# Mutations in a nanobody directed at a DUF930 domain-containing protein

The target was a DUF930 domain-containing protein from Alphaproteobacteria.

Target sequence: MNSRIWLVAVLLAAPAMAQARSIADQLRKLDPEERAHQVCVIKGIDTIRRDGKLPKADRIKTSITGRAEFTGGEVSTKGGAVRAKSHWYKLKFTCAVSEDQMKALSFKYEVGAEIPEDTWEDLGLWR

Starting nanobody, numbered sequentially: ELQLVESGGGLVQAGGSLTVSCAASGDISRASAAGWSRQAPGKERELVAEINIIGLASYADTVKGRFTISRDNAKNTLYLQMNSLKPEDTAMYYCAAGPGSYYSDRFHWGQGTQVTVSG

Predicted structure:
């Protein structure tokens, strides 16, 4: 009797669909600017991983030095951060969003220098 | 000032389950991130699980599939359900929450709750 095969099929289908609907519901509750930031964070992590420079990227903050701008359907920042392998790096990006801010349409970026660990807590960055 | 109080820690045998809770003095549904970190003796604090403002959860590789983070916005409470516990999960577990996702500000931390896994 092969009990090991049993668990994999149950976990993959139903939770993923419920998670996607929950994400859309939560995005709708946000004001337009916050919604734009969040869809850009989601798109940014995926894009940076796929490009392979930081394949373990798992977090983005848009505004660690100064506020990221949301104008003309675009979120832009020179003062963001991206986390990979428990380290934070400076991030600049420009991210176009749909009219309802429910989707990121494009994400262009540059990863900069590592952020010194002794500054993370004051910048609101997880270890 | 946001204050966080953890509870629910204790002694549990390997393979067992435990839920730890974090009661917040304010609305954590608008925090850019809320999550659980842990610190074992002689080790650095490490992020275990995070849930962001839109309800997306992420996990450390060492706990993925065994731990589930959740948030009850009506009670301002963050939970960590820990299943299939191992001795390596023994640590002080800290709740933390940050401000909005596009502001830079420091996190606020709780005092921690001890989880000890024997066997």
């Amino acid at each position: 009797m092969n009990s090991r095969i049993w668990l994999v099929a149950v976990l993959l289908a139903a939770p993923a669909m419920a998670q996607a609907r929950s994400i859309a519901d939560q995005l709708r509750k946000l004001d337009p600017e916050e919604r734009a930031h969040q869809v850009c964070v989601i798109k940014g992590i995926d894009t940076i991983r796929r490009d392979g420079k930081l394949p373990k990227a798992d977090r983005i903050k848009t505004s660690i030095t100064g506020r990221a701008e949301f104008t003309g359907g675009e979120v832009s920042t020179k003062g963001g951060a991206v986390r990979a392998k428990s380290h934070w790096y400076k991030l600049k990006f420009t991210c176009a969003v749909s009219e309802d801010q429910m989707k990121a349409l494009s994400f262009k970026y540059e990863v900069g220098a590592e952020i010194p660990e002794d500054t993370w807590e004051d910048l609101g960055l997880w270890r | 000032e946001l204050q966080l109080v953890e509870s629910g820690g204790g002694l549990v045998q390997a393979g067992g389950s435990l839920t730890v809770s974090c009661a917040a003095s304010g609305d954590i549904s608008r925090a850019s991130a809320a999550g659980w970190s842990r610190q074992a003796p002689g080790k650095e604090r490490e992020l275990v699980a995070e849930i962001n403002i839109i309800g997306l959860a992420s996990y450390a590789d060492t706990v993925k599939g065994r731990f589930t983070i959740s948030r009850d916005n009506a009670k301002n409470t963050l939970y960590l359900q820990m299943n299939s516990l191992k001795p390596e999960d023994t640590a002080m577990y800290y709740c933390a929450a940050g401000p909005g996702s596009y502001y830079s500000d420091r996190f606020h931390w709780g005092q921690g709750t001890q989880v000890t896994v024997s066997g």

All structures and outcomes described here were computed predictions, and none was measured in an experiment.

(1) The first round combined G35N in CDR1 with I53E in CDR2. Binder G35 had grazed target W126, while I53 lay against target L30, E34 and Q38. Predicted affinity fell sharply, and the starting design was retained. The variant could not be placed reliably, so its contacts were unknown. A carboxylate beside target L30 and E34 was plausibly unfavourable, although the asparagine may also have crowded target W126.

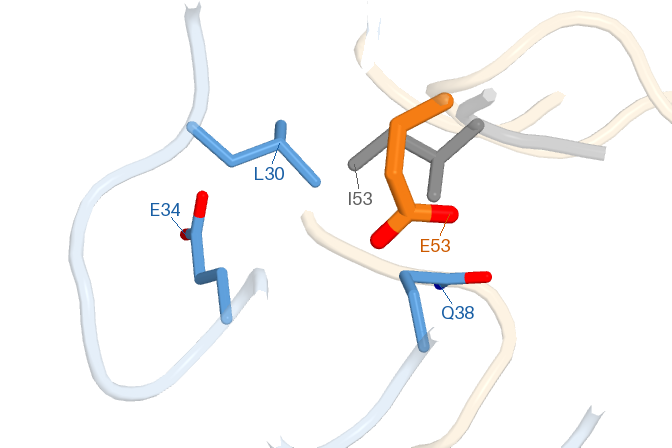
I53E is shown with target L30, E34 and Q38, with the old side chain in gray, the new one in orange and target residues in blue. Only one of the repeated predictions is pictured each time, with dashes for its possible hydrogen bonds; the description keeps to bonds found in a majority of the models.

(2) F107M replaced a CDR3 ring that rested on target G124, L125 and W126. With this mutation, the binder was predicted to hold the target about as firmly, and it was not adopted. Methionine still met target G124 and W126 but no longer L125, which suggested that a flexible hydrophobic side chain could do much of the ring's work.

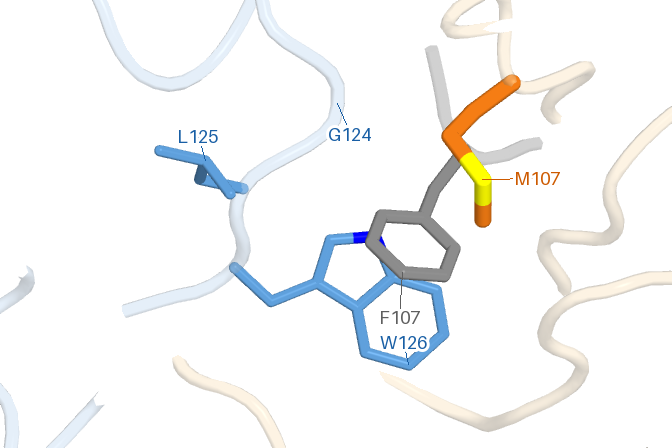
F107M is shown with target G124, L125 and W126.

(3) S101K and R106L were made together in CDR3. Binder S101 had hydrogen-bonded to target E34, and R106 had formed a salt bridge with target D122. Set against the best design so far, the variant was inferior in modelled binding and was dropped. No dependable pose emerged. Removal of the salt bridge was a reasonable explanation, but it could not be separated from the effect of the longer lysine.

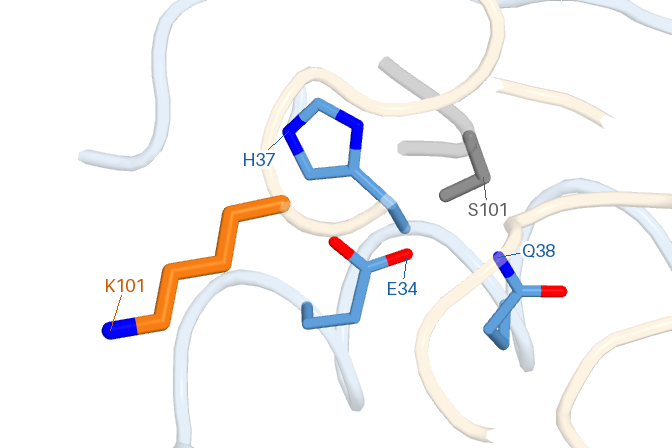
S101K, laid onto the earlier design's pose, is shown with target E34, H37 and Q38.

(4) G35F and R106A altered the glycine beside target W126 and the arginine paired with target D122. Computed affinity went down, and neither mutation was kept. The binding geometry was again uncertain. Alanine could not have preserved the charge pair, and a phenyl ring may have been too bulky for a site previously occupied by glycine.

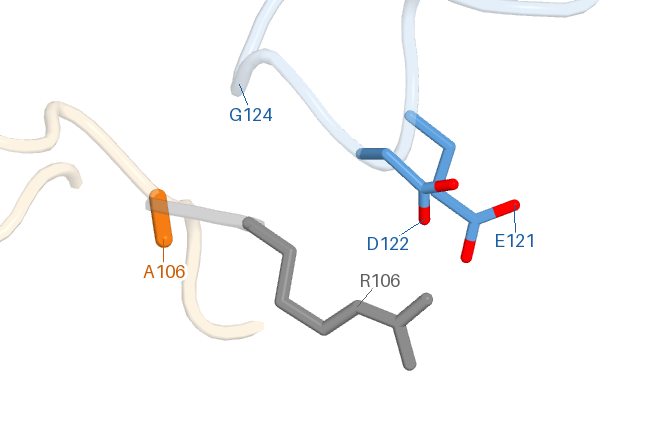
R106A is shown with target E121, D122 and G124.

(5) D105S changed a CDR3 aspartate that only brushed target D122, L123 and G124. With serine there, the binder was expected to hold the target more firmly, and this became the best design so far. Serine made the same faint contacts, so these did not explain the gain. A likely reason was reduced repulsion from target D122, since like charges interact even without close packing.

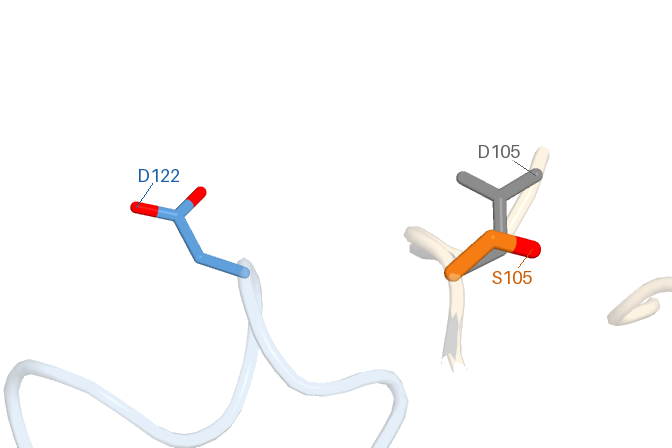
D105S is shown with target D122.

(6) S104T and F107Y were introduced into the D105S design. Binder S104 had shared a main-chain hydrogen bond with target S63, and F107 had covered target G124 to W126. Predicted binding was inferior to that of the best design so far, and the pair was discarded. Threonine leaned on target S63 and I64 without the main-chain bond, while tyrosine gained a hydrogen bond to target W126 and lost L125. Either the added branch or the added hydroxyl may have disturbed the fit of the loop.

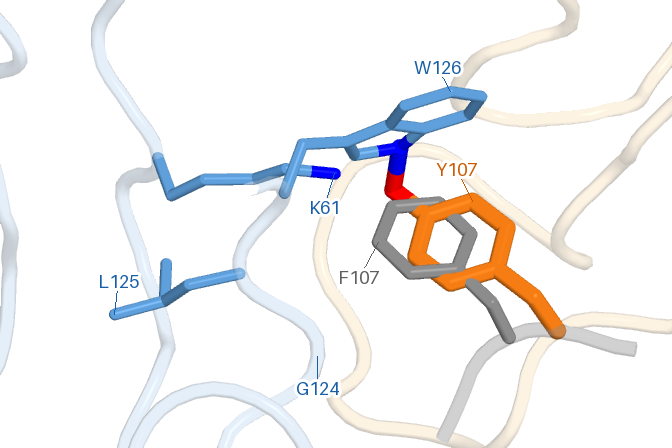
F107Y is shown with target K61, G124, L125 and W126.

(7) Y102F removed the hydroxyl from a CDR3 tyrosine that lay against target E33, E34 and H37 and made a backbone hydrogen bond to target S63. Modelled affinity declined, so tyrosine stayed. Phenylalanine made none of those contacts and only grazed target R67, from which binder Y103 also withdrew. The hydroxyl probably helped to seat the ring on this polar patch.

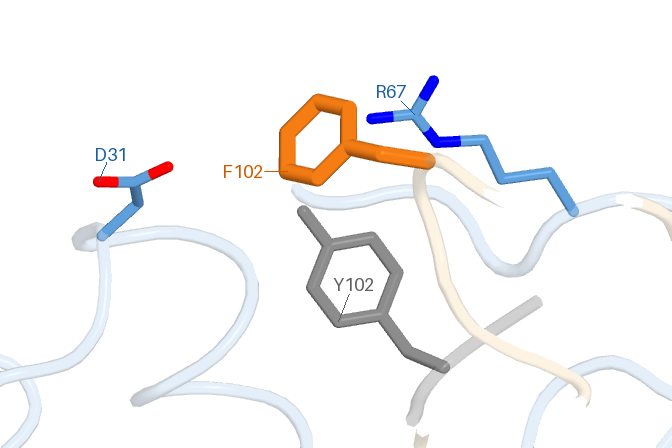
Y102F is shown with target D31 and R67, with the old binder laid onto the new pose.

(8) I54V was paired with S101T. Binder I54 had nestled among target Q26, L27, Q38 and I42, whereas S101 now touched target E34 only lightly. With both mutations, the binder held the target less firmly in the prediction, and they were set aside. Valine reached target I23 instead of I42, and threonine hydrogen-bonded to target Q38. Binder E50 lost its hydrogen bond to target W126, and binder W109 its packing there, so the cost may have spread beyond the mutated sites.

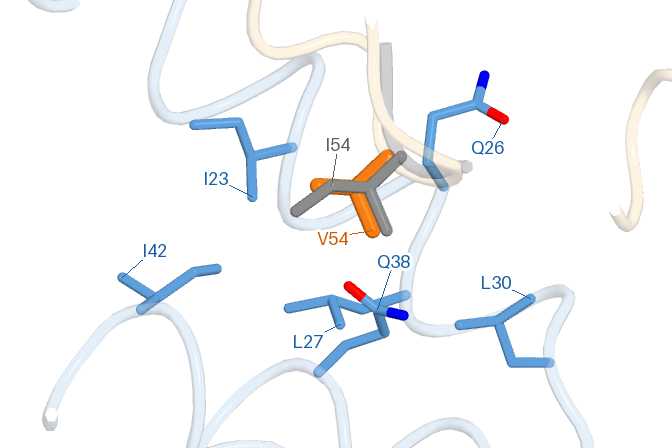
I54V is shown with target I23, Q26, L27, L30, Q38 and I42.

(9) Y103V and S104D changed adjacent CDR3 residues, the first resting on target R67 and the second bonded to the main chain of target S63. Compared with the best design so far, the variant had poorer computed binding and was not retained. Valine scarcely reached target R67, aspartate found no stable partner, and binder Y102 lost its bond to target S63. This stretch of the loop appeared to have loosened, through either mutation or both.

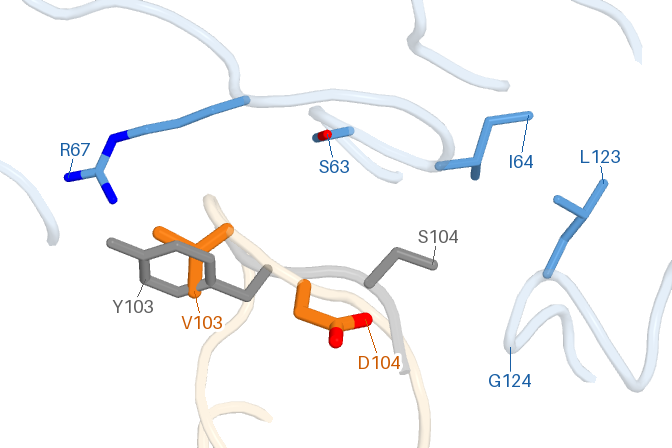
Y103V and S104D are shown with target S63, I64, R67, L123 and G124.

(10) R106G removed a binder side chain that now formed salt bridges with both target E121 and D122. Predicted affinity dropped, and arginine was kept. Glycine only skimmed these residues, and a new main-chain bond between binder L47 and target R127 did not compensate. This single mutation supported the inference from rounds 3 and 4 that the acidic patch favoured a positive partner, although added loop flexibility may also have mattered.

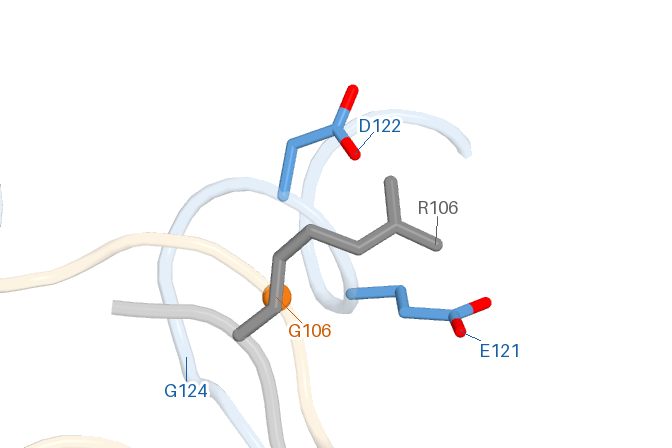
R106G is shown with target E121, D122 and G124.

(11) L56I in CDR2 was combined with F107L. Binder L56 had contacted target I23 and I42, and F107 target G124 to W126. With these mutations, the binder was predicted to grip the target more firmly, and both were carried forward alongside D105S. Isoleucine kept the same partners, while leucine gave up target L125. Binder S32 and E50 gained polar contacts with target K61, although hydrogen bonds to target R59 and S63 disappeared. A better hydrophobic fit or the engagement of K61 may have helped, but neither mutation could be credited alone.

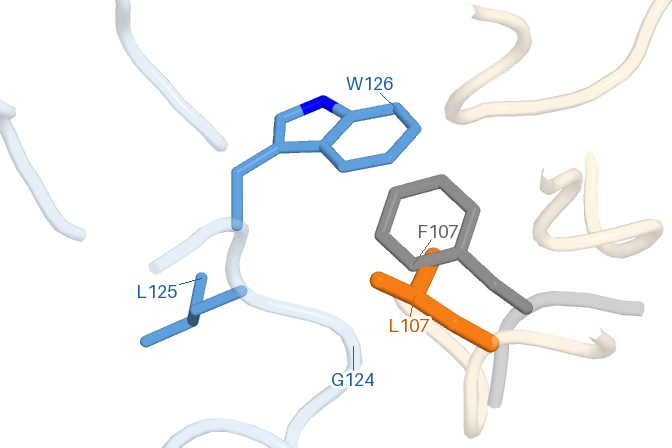
F107L is shown with target G124, L125 and W126.

(12) A33V and S58Q enlarged a CDR1 residue lying on target W126 and a CDR2 residue at the edge of target R59. Modelled binding was inferior to that of the best design so far, and both were abandoned. Valine still met target W126 and glutamine hydrogen-bonded to target R59, but binder S32 and E50 lost their links to target K61. The extra bulk may have displaced that lysine.

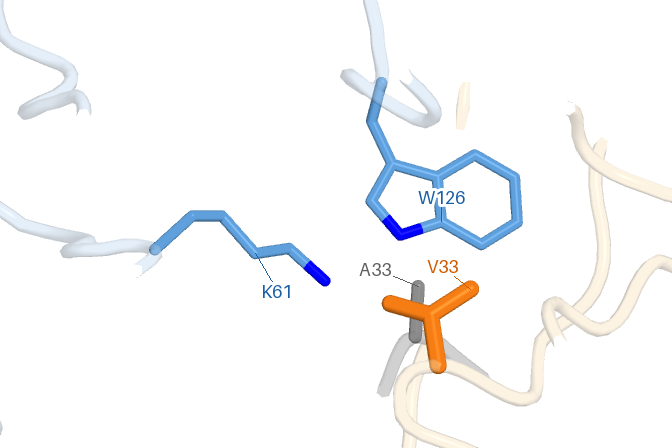
A33V is shown with target K61 and W126.

(13) A33S added a hydroxyl to the same binder alanine beside target W126. Computed affinity was essentially level, and alanine remained. Serine preserved the packing and hydrogen-bonded to target K61, while binder I53 lost contact with target E34. The new bond may have done little more than repay the cost of removing water from the hydroxyl.

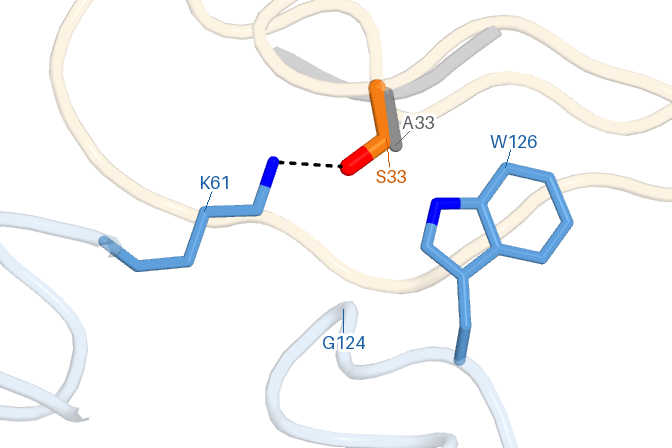
A33S is shown with target K61, G124 and W126.

(14) G98I was made together with the reversion L107F. Binder G98 had no persistent target contact, and L107 lay on target G124 and W126. With this pair, the modelled hold on the target was firmer, and the variant became the best design so far. Isoleucine settled against target G124 and phenylalanine regained target L125, although the links to target K61 were lost. Fuller hydrophobic coverage of this target loop was a plausible cause, with each mutation's share unresolved.

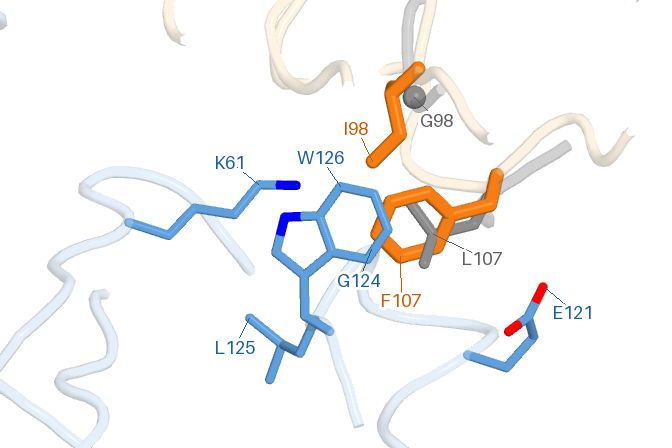
L107F and G98I are shown with target K61, E121, G124, L125 and W126.

(15) I54P and I98T replaced two binder isoleucines, the first against target Q26, L27 and Q38 and the second against target G124. Set beside the best design so far, the variant showed weaker predicted binding and was dropped. Proline lost target Q26, while threonine still met target G124. Salt bridges from binder E44 to target R127 and from binder R106 to target D122 also disappeared, despite gains elsewhere. Proline may have constrained CDR2, and threonine offered less nonpolar surface.

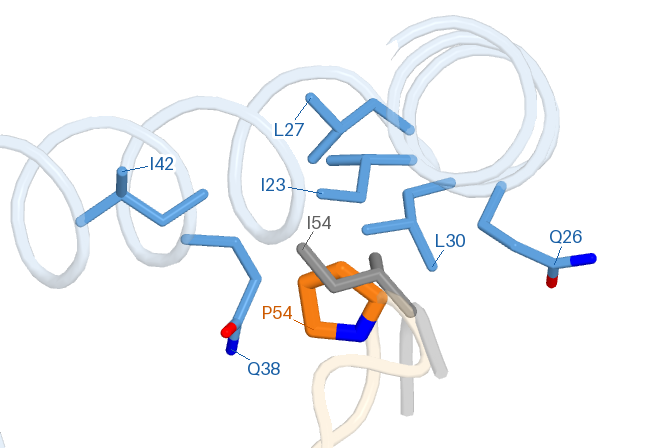
I54P is shown with target I23, Q26, L27, L30, Q38 and I42.

(16) G35A and S105A changed binder residues in marginal contact with target W126 and G124, respectively. Expected affinity decreased, and neither was adopted. Binder A35 pressed on target W126, A105 remained peripheral, and the pose shifted. Binder E50 gained a salt bridge to target R83 but no longer lay against W126, and binder E44 lost target R127. Even a methyl group at position 35 may have been enough to move the binder, though S105A could have contributed.

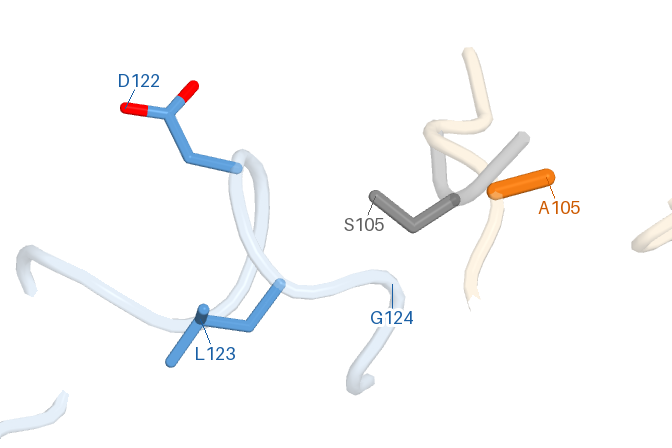
S105A is shown with target D122, L123 and G124.

(17) I53S shortened the CDR2 side chain that lay against target L30 and Q38. With serine, the binder was predicted to hold the target less firmly, so isoleucine stayed. Serine hydrogen-bonded to target Q38 but no longer covered L30. The polar bond apparently could not replace hydrophobic packing, a reading consistent with round 1.

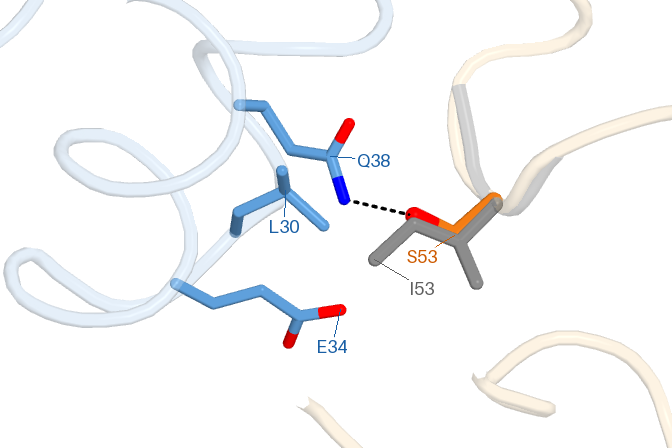
I53S is shown with target L30, E34 and Q38.

(18) I54L and I56V were conservative CDR2 mutations. Binder I54 had contacted target Q26, L27 and Q38, and I56 target I23 and I42. In computed binding, the variant was practically indistinguishable from the best design so far, which was retained. Leucine kept the same partners, valine lost target I42, and binder Y102 and R106 added packing on target E33 and D122, respectively. The patch seemed to tolerate these aliphatic exchanges, although opposing effects may have cancelled.

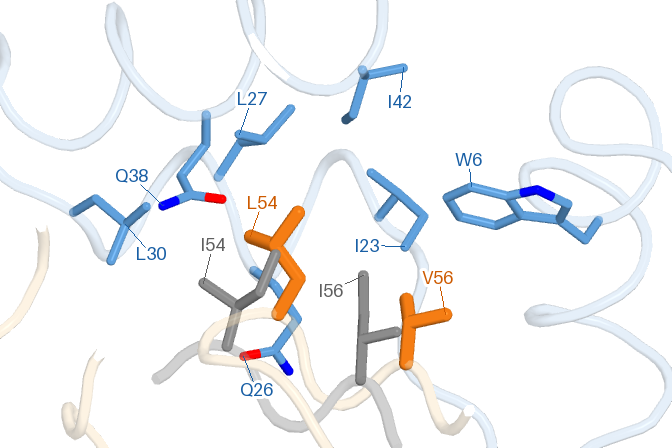
I54L and I56V are shown with target W6, I23, Q26, L27, L30, Q38 and I42.

The best design overall was that of round 14, which differed from the start by L56I, G98I and D105S. Its predicted binding was far better than that of the starting nanobody, and its interface was modelled with moderate confidence.

Final sequence: ELQLVESGGGLVQAGGSLTVSCAASGDISRASAAGWSRQAPGKERELVAEINIIGIASYADTVKGRFTISRDNAKNTLYLQMNSLKPEDTAMYYCAAIPGSYYSSRFHWGQGTQVTVSG

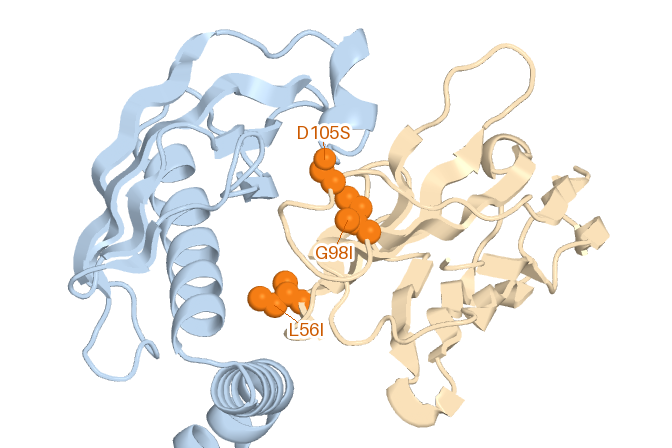
The whole final complex is shown with the target in pale blue, the binder in pale orange and the side chains that differ from the start as orange spheres.

Taken together, the predictions favoured a binder that enclosed target W126 with A33, L47, E50, A96, F107 and W109, while E50 also paired with target R59. Around this tryptophan they favoured a small residue at binder position 33, glycine at 35, and hydrophobic side chains at 98 and 107, the latter not necessarily aromatic. On the target helices bearing I23, L27, L30 and I42, they favoured aliphatic residues at binder positions 53, 54 and 56. In CDR3, they favoured tyrosine at 102 against target E34 and H37, and a neutral serine at 105 with arginine at 106 near target D122.

The clearest changes to avoid, on the evidence of single mutations, were an aspartate at binder position 105, a small polar residue at 53, and loss of the Y102 hydroxyl or the R106 side chain. Enlarging binder G35, placing valine or proline at 54, and replacing S101, Y103 or S104 were also disfavoured, but only in paired mutations. An added hydrogen bond did not reliably improve predicted binding, particularly when existing packing was given up for it.